# Tuning a nanobody against a PRD domain-containing protein

The target was a PRD domain-containing protein from Pasteurellaceae.

Target sequence: MQRFEILYQAKMIDKPVLHLISQLRQQLLQSGIDCKMSQVEMLLTHLAMALMRIRQNNIETVGLDAQSMQEIQSSEVYPQLLAYHHNMLALIQAEFPDLVIPESENSYLIANWYSLSLIRADCFKPIVLS

Starting nanobody, numbered sequentially along the chain: QVQLVESGGGLVQAGGSLRLSCAASGYLGNILEMGWYRQAPGKERELVAGIILAVDVAYYADSVKGRFTISRDNAKNTVYLQMNSLKPEDTAVYYCAAINKYRPGYDYWGQGTQVTVSS

Predicted structure:
């Protein structure tokens, strides 16, 4: 959380984003994902910065390429990945009810979950999710 | 785009000191943070220390607070980790990292430098 407190004090993120990051971090811990992992820290950082870009109308206009998206969508972790992603979108909706996530930004958020699944596949096992 | 080269690792006795260096080259304009991570055998890579570049503010993992100091030389695009009062638990490969503001997959890592602390 120290990184996000510094970003908040520097006005690079605001309090609603800081609150959302804290909630997602707690949910990941409940799922057995250690928040000290570099991949978790990076996922949370990219989410925080993406939310600020979207709310400031300064979005990434080019999303993830089709080949990378196909790789993610065809992976056996994809169903559980989507469950994590949809839960994250629910937290975003609760914090920012009127916010629309552009597909370009959404594709990168999905890629973040995929990157985490490559390190913690046990948390994304398809047998656990039926 | 960004290349990171670590140096300064080695073997040291408990209680000793080492200083790690990370020389950065390439385009750094989209980098949010530079920092140090470590990975011990059989463990996941974890944060040690970081600097948020826009505000030049450092932060530390609890396990290293008071013993390690991160600093940078902006003229040389180099980040340092001064490690004092080293413990056997600090034994790991230490990686320099640069975190991109915008995109996953554009975060950059060095090759790593081994730090071994003997009892």
């Amino acid at each position: 959380m120290q990184r996000f407190e510094i970003l908040y004090q520097a006005k690079m993120i605001d309090k609603p984003v800081l609150h959302l990051i804290s909630q997602l971090r707690q949910q990941l811990l409940q799922s057995g994902i250690d928040c000290k992992m570099s991949q978790v820290e990076m996922l949370l950082t990219h989410l925080a910065m993406a939310l600020m870009r979207i709310r400031q109308n300064n979005i990434e206009t080019v999303g993830l390429d089709a080949q990378s998206m196909q790789e993610i969508q065809s992976s056996e972790v994809y169903p559980q990945l989507l469950a994590y992603h949809h839960n994250m979108l629910a937290l975003i909706q609760a914090e920012f009810p009127d916010l629309v996530i552009p597909e370009s930004e959404n594709s990168y958020l999905i890629a973040n979950w995929y990157s985490l699944s490559l390190i913690r596949a046990d948390c994304f096992k398809p047998i656990v999710l039926s | 785009q960004v290349q990171l080269v670590e140096s300064g690792g080695g073997l040291v006795q408990a209680g000793g000191s080492l200083r790690l260096s990370c020389a950065a080259s390439g385009y750094l304009g989209n980098i949010l943070e530079m920092g140090w991570y470590r990975q011990a055998p059989g463990k996941e890579r974890e944060l040690v220390a970081g600097i948020i570049l826009a505000v030049d503010v450092a932060y530390y993992a609890d396990s290293v607070k008071g013993r390690f100091t991160i600093s940078r030389d902006n003229a040389k695009n180099t980040v340092y980790l001064q490690m004092n009062s080293l413990k056997p638990e600090d034994t790991a490969v230490y990686y320099c990292a640069a975190i991109n503001k915008y995109r996953p997959g554009y975060d950059y890592w060095g090759q790593g430098t081994q730090v071994t602390v003997s009892s």

All structures and binding outcomes here come from computation, and none were measured.

## CDR2 and the target's N-terminal helix

The first variant, I52A+Y59D, brought a large predicted loss against the starting design, which remained the baseline. In the binder's CDR2, I52 had rested against the target's I6 and L7, while Y59 had covered Q2, R3 and I6 and hydrogen-bonded to R3. The variant could not be placed reliably on the target. Both mutations removed nonpolar bulk from the same helix, a plausible cause, though their effects could not be separated.

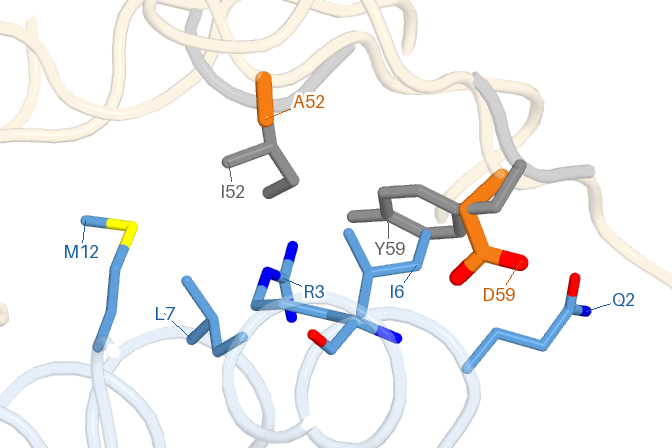
Y59D and I52A laid onto the earlier design's pose near target Q2, R3, I6, L7 and M12, with old side chains gray, new ones orange and target residues blue. Throughout, dashed lines are the polar contacts of just the one model drawn; only those that persist from model to model count as bonds in the text.

E33N+Y59I was predicted to impair binding severely, and it yielded no trustworthy model of the complex. The binder's E33, in CDR1, had formed a salt bridge with the target's R3, which neutral asparagine cannot do. Isoleucine kept position 59 hydrophobic but replaced a flat ring with a shorter, branched side chain. Either change may have loosened the hold on R3.

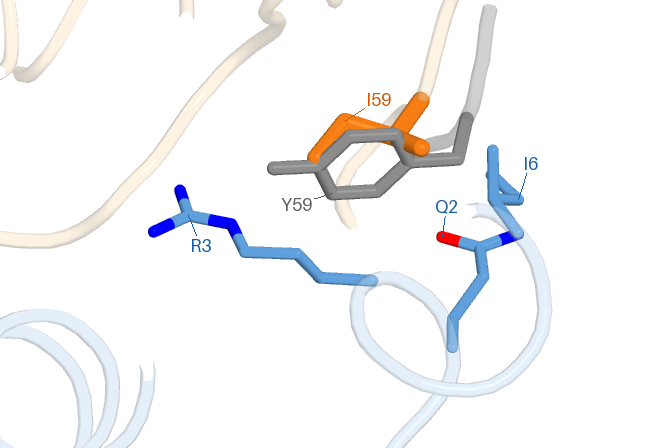
Y59I beside target residues Q2, R3 and I6.

With V57F+N100T, the modelled interface deteriorated sharply, and no dependable pose emerged. The binder's V57 had sat against the target's I6, while N100 in CDR3 had only grazed the target's H46. Phenylalanine may have been too large for the space beside I6, or threonine may have disturbed the shape of CDR3.

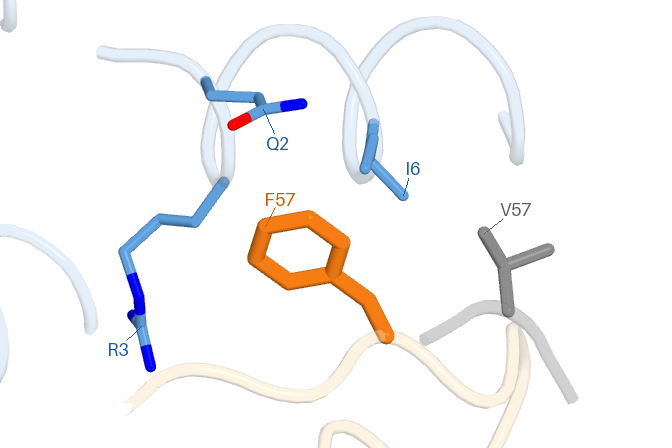
V57F near Q2, R3 and I6 of the target.

Y59F alone gave a predicted gain and became the baseline. Phenylalanine kept the ring against the target's Q2, R3 and I6, but without the hydroxyl it no longer hydrogen-bonded to R3. Elsewhere, the binder's D107 stopped packing against the target's M42. The contacts did not show the source of the gain, but they suggested that the ring mattered at position 59 and its hydrogen bond was dispensable.

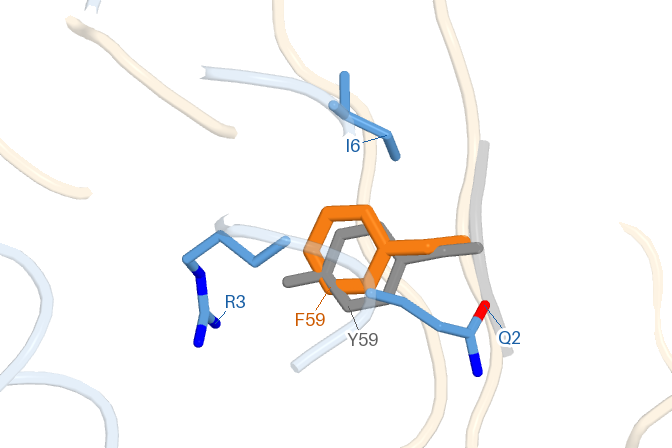
Y59F with the target's Q2, R3 and I6.

## Around the target's R3, M12 and M42

The predicted effect of I52L+I99L was strongly negative, leaving the binder's placement uncertain. Its I52 had lain against the target's I6 and L7, and I99 in CDR3 against M42 and T45. Leucine is as large as isoleucine and similarly hydrophobic, but it branches one carbon farther from the backbone. At least one of these sites therefore seemed sensitive to side-chain shape.

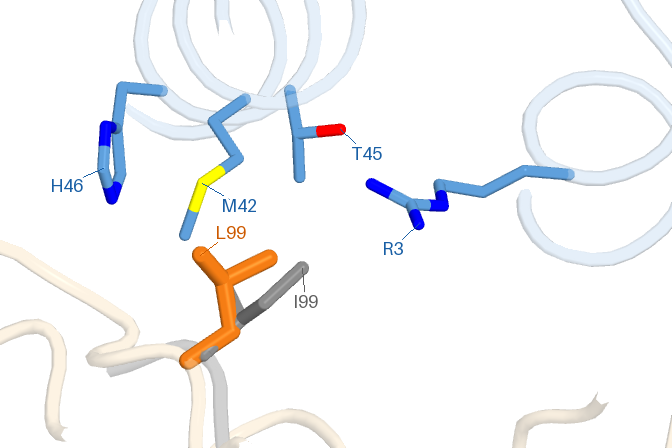
I99L among target residues R3, M42, T45 and H46.

L32D+A58Y was predicted to diminish binding greatly, with no convincing arrangement of the two proteins. The binder's L32, in CDR1, had nestled among the target's L7, M12 and M49, an oily setting in which a charged aspartate would be costly to bury. A58 in CDR2 had just brushed the target's I6, so a bulky tyrosine there may also have contributed.

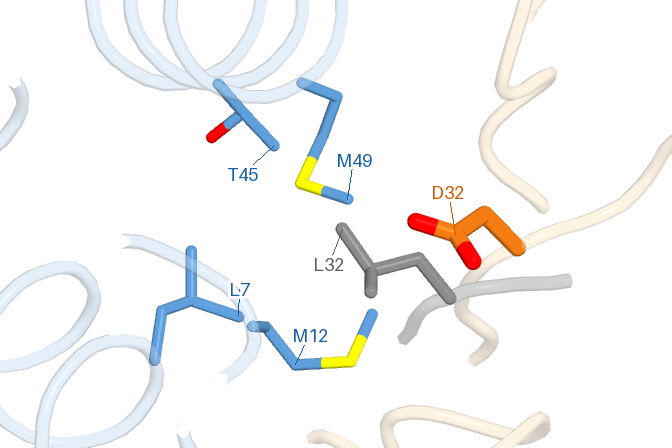
L32D alongside the target's L7, M12, T45 and M49.

E33D+M34I, both in CDR1, was predicted to improve binding, and the pair joined Y59F in the baseline. Aspartate preserved the salt bridge to the target's R3 with a shorter, less flexible side chain. The binder's residue 34 made no consistent contact with the target as either methionine or isoleucine. A tidier salt bridge or better support for the loop could have helped, but neither mutation was tested alone.

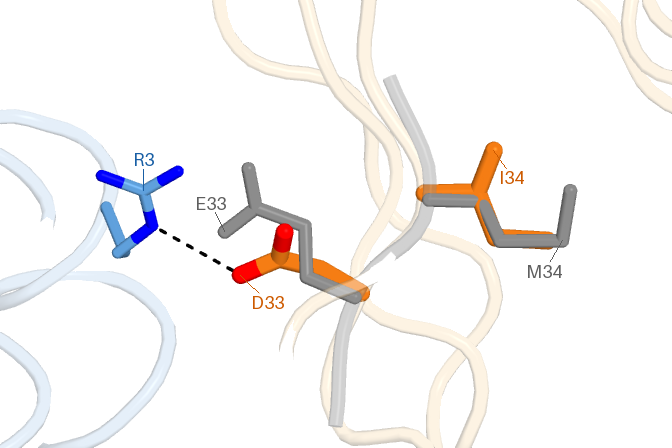
E33D and M34I, shown with R3 of the target.

## CDR3 at the target's H46

G105D+D107N produced a large predicted loss. The binder's G105 had been in slight contact with the target's H46, whereas D105 skimmed Y108. N107 retained the hydrogen bond that D107 had made to H46.

Other contacts shifted in both directions. The binder's N100 gained a backbone hydrogen bond to H46, and A54 and Y102 settled against the target's M12 and R53, respectively. However, the binder's L32 came off M12, and R103 lost its salt bridge to the target's E60. In effect, the pair moved a negative charge along CDR3, and it was unclear from this variant which end of the move was responsible.

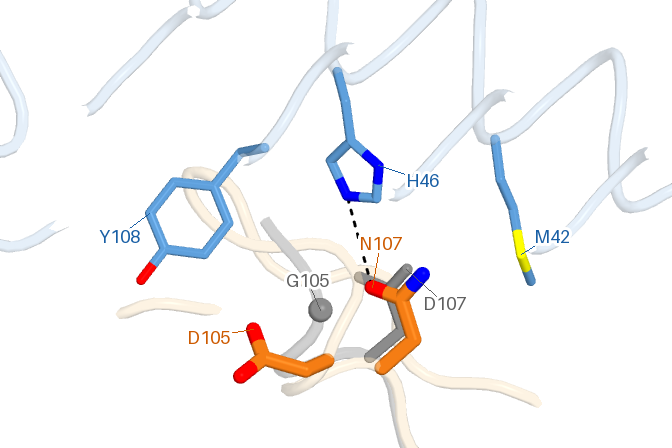
D107N and G105D near target residues M42, H46 and Y108.

D107N by itself was also predicted to impair binding heavily. The hydrogen bond to the target's H46 survived, and the binder's R103 and P104 even added packing against the target's Y108 and N112, so the contacts did not account for the loss. Asparagine is close to aspartate in shape but uncharged, which suggested that the carboxylate mattered, perhaps as a better partner for histidine or as a support for the loop.

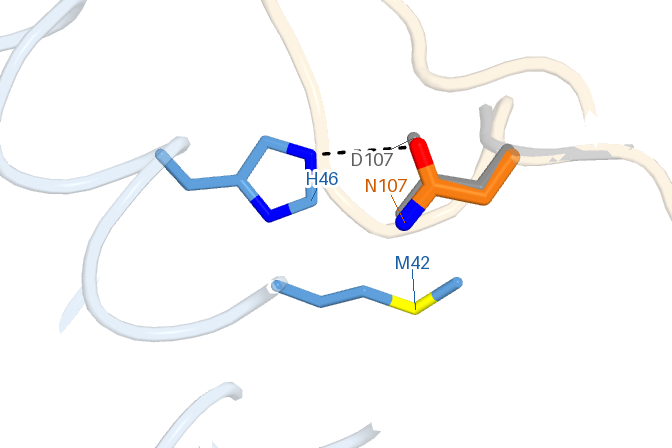
D107N next to the target's M42 and H46.

## The CDR2 ring and the base of CDR3

For F59T, the predicted effect was strongly negative, and the complex could not be modelled with confidence. The binder's F59 had spanned the target's Q2, R3 and I6, a surface that a small, polar threonine probably could not cover. Because this mutation came alone, it showed that position 59 could account for a large loss by itself.

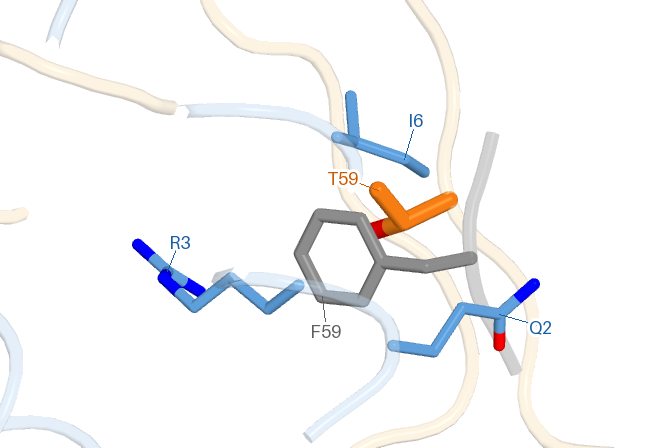
F59T by target residues Q2, R3 and I6.

A97D+I99F, at the base of CDR3, was predicted to diminish binding. The binder's residue 97 stayed at the fringe of the target's M42, while F99 kept isoleucine's contacts with M42 and T45 and extended to H46. The binder's Y102 also gained packing on the target's R53 and E60, and R103 a backbone hydrogen bond to H46.

Against this, the binder's L32 left the target's M12, and framework residue R45 lost both its packing and its backbone-to-backbone hydrogen bond with the target's S38. The larger ring or the new charge may have shifted the binder, favoring CDR3 at the framework's expense.

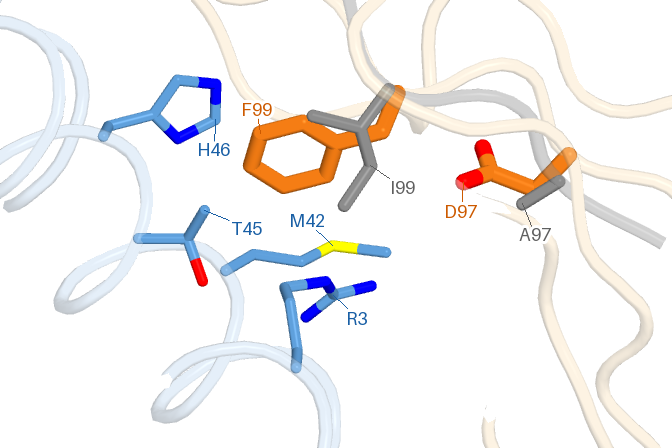
I99F and A97D with R3, M42, T45 and H46 of the target.

F59A led to a steep predicted loss, again without a reliable pose. Alanine is nonpolar, but its methyl group offers little to replace a ring lying across the target's Q2, R3 and I6. Every nonaromatic replacement at the binder's position 59, alone or paired, had now fared poorly, pointing to a need for a broad, flat side chain.

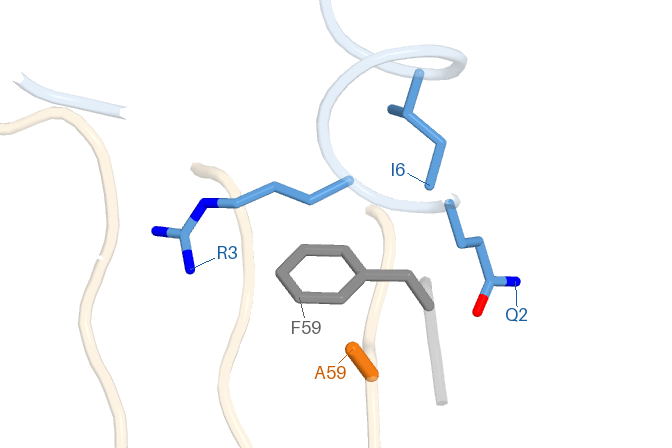
F59A facing the target's Q2, R3 and I6.

## CDR3 beside the target's Y108

With D56G+G105D, the modelled interface improved, and both mutations entered the baseline. The binder's residue 56, in CDR2, had no lasting target contact before or after, and residue 105 exchanged a glancing contact with the target's H46 for one with Y108. The clearer changes were nearby: the binder's A54 packed against the target's M12, R103 against Y108 and P104 against N112, although R103 gave up its salt bridge to E60.

Glycine may have let CDR2 relax, or aspartate may have reshaped CDR3, so neither could take sole credit. Still, G105D was evidently tolerated here, in a design that kept D107.

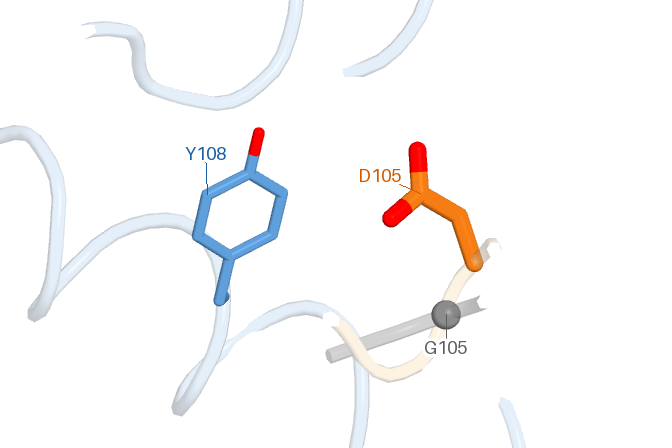
G105D beside target residue Y108.

The predicted effect of L32N+D105L was negative. Where the binder's L32 had pressed into the target's L7, M12 and M49, N32 made only faint contact with these and T45. L105 did pack against the target's Y108 and A111, but the binder's R103 lost its packing and hydrogen bond with Y108 while regaining the E60 salt bridge. The binder's R45 also dropped a hydrogen bond to the target's S38. As with L32D, a polar residue seemed a poor match for the hydrophobic patch, though D105L may have shared the cost.

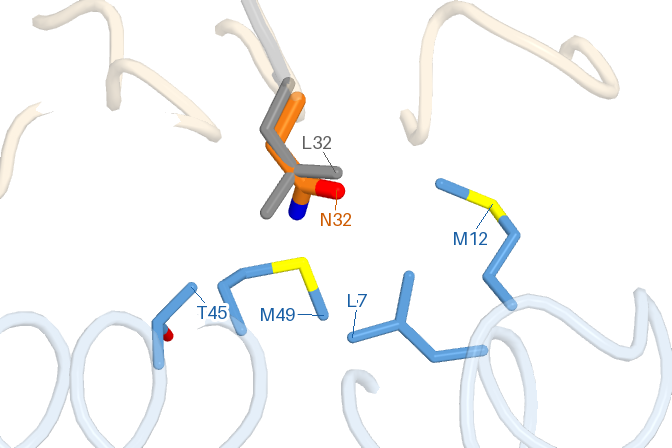
L32N among the target's L7, M12, T45 and M49.

D105L+D107N was predicted to impair binding substantially. The binder's L105 lay against the target's Y108, A111 and N112, and I99 gained contact with T45. N107 still hydrogen-bonded to the target's H46 but packed against M42 instead of H46. Meanwhile, the binder's R45 lost a hydrogen bond to the target's S38, A54 left M12, and K101 lost its backbone hydrogen bond to R53. The result matched the other D107N variants, and extra hydrophobic contact at 105 did not rescue it.

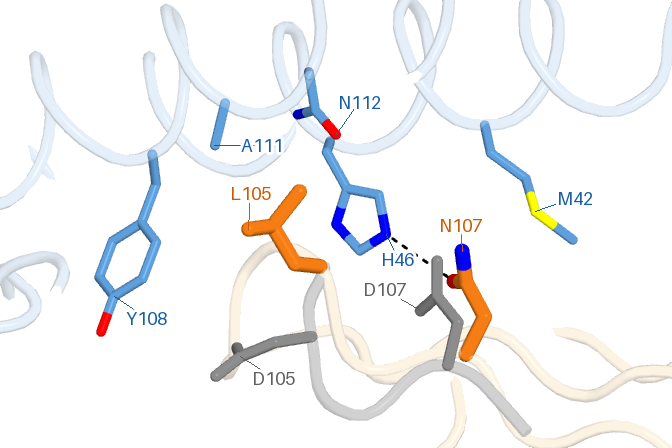
D107N and D105L near target residues M42, H46, Y108, A111 and N112.

## The loop tips and the stem of CDR3

V55G+Y102E resulted in a predicted loss. In CDR2, glycine gave up valine's contact with the target's A10, and the binder's I52 and A54 slipped off I6 and M12. In CDR3, Y102 had packed against the target's R53 and E60, with a backbone hydrogen bond to R53. E102 kept none of this and placed its negative charge close to that of E60. Thinner packing and charge repulsion were both credible causes.

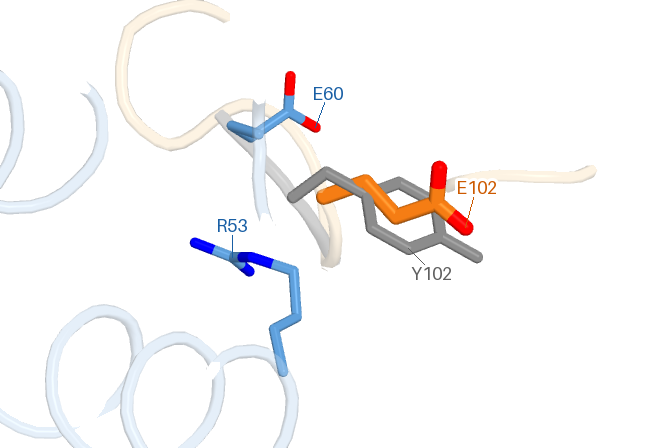
Y102E with the target's R53 and E60.

Under A97F, the modelled interface deteriorated markedly. The binder's A97 had been in light contact with the target's M42, and the much larger F97 merely brushed R3. The binder's R45 lost its backbone and side-chain hydrogen bonds to the target's S38. The ring probably wedged the framework away from the target. That attachment had also suffered with A97D+I99F, consistent with position 97 needing to stay small.

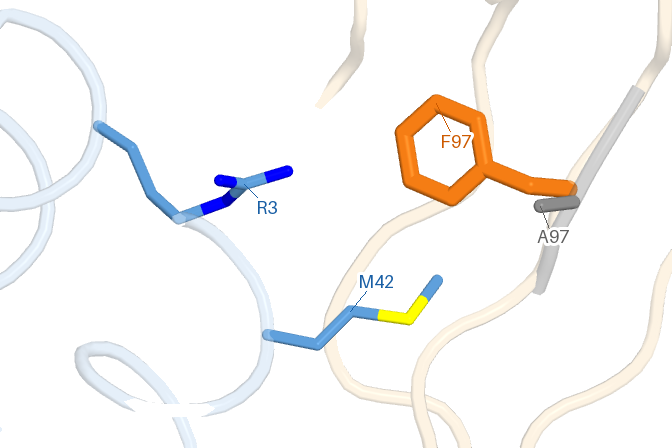
A97F near R3 and M42 of the target.

D107T was predicted to diminish binding sharply, so the baseline stood. The binder's D107 had both hydrogen-bonded to and packed against the target's H46, whereas threonine only packed against M42. The binder's R45 also lost a hydrogen bond to the target's S38. Asparagine had kept the bond to H46 and threonine had not, yet both fared poorly, making the missing charge the simplest shared explanation.

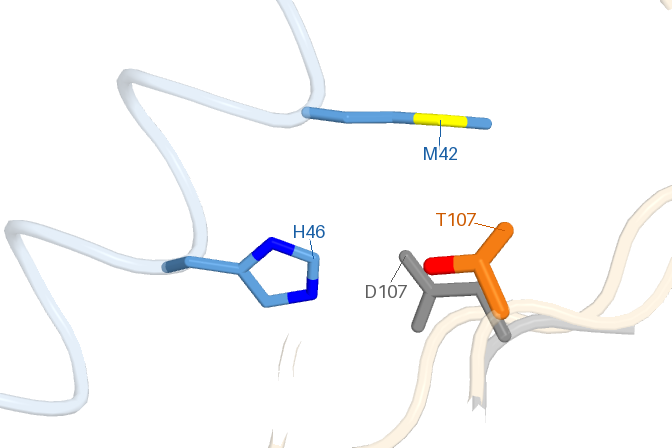
D107T beside target residues M42 and H46.

## The whole interface

The best design overall carried E33D+M34I+D56G+Y59F+G105D. It showed a large predicted gain over the start, and its interface was modelled with confidence.

Final sequence: QVQLVESGGGLVQAGGSLRLSCAASGYLGNILDIGWYRQAPGKERELVAGIILAVGVAFYADSVKGRFTISRDNAKNTVYLQMNSLKPEDTAVYYCAAINKYRPDYDYWGQGTQVTVSS

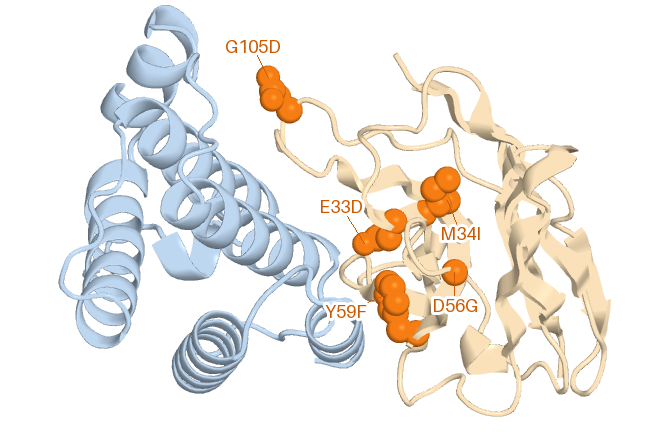
The final complex, with the target pale blue, the binder pale orange and side chains that differ from the start as orange spheres.

## What the target wants from a binder

Along the target's N-terminal helix, the predictions favor an aromatic ring at binder position 59, with phenylalanine preferred to tyrosine, and an acidic residue at 33 to pair with the target's R3. They also favor keeping the binder's L32, I52, V55 and V57 over the surface formed by the target's I6, L7, A10, M12 and M49, although those positions were changed only in paired mutations.

In CDR3, the clearest predicted preferences are aspartate at 107, facing the target's H46, and a small residue at 97. The favored design also keeps the binder's I99 on the target's M42, Y102 by R53 and E60, and R103 and P104 against Y108. The framework contributes too, with the binder's Y37 hydrogen-bonding to the target's R3, R45 to S38 and L47 to K36.

The predictions argue against removing the ring at 59, neutralizing 107 or adding bulk at 97. More tentatively, they disfavor polar residues at 32 and a negative charge at 102. Added contacts alone are a poor guide, since several variants gained them and were still predicted to bind less well.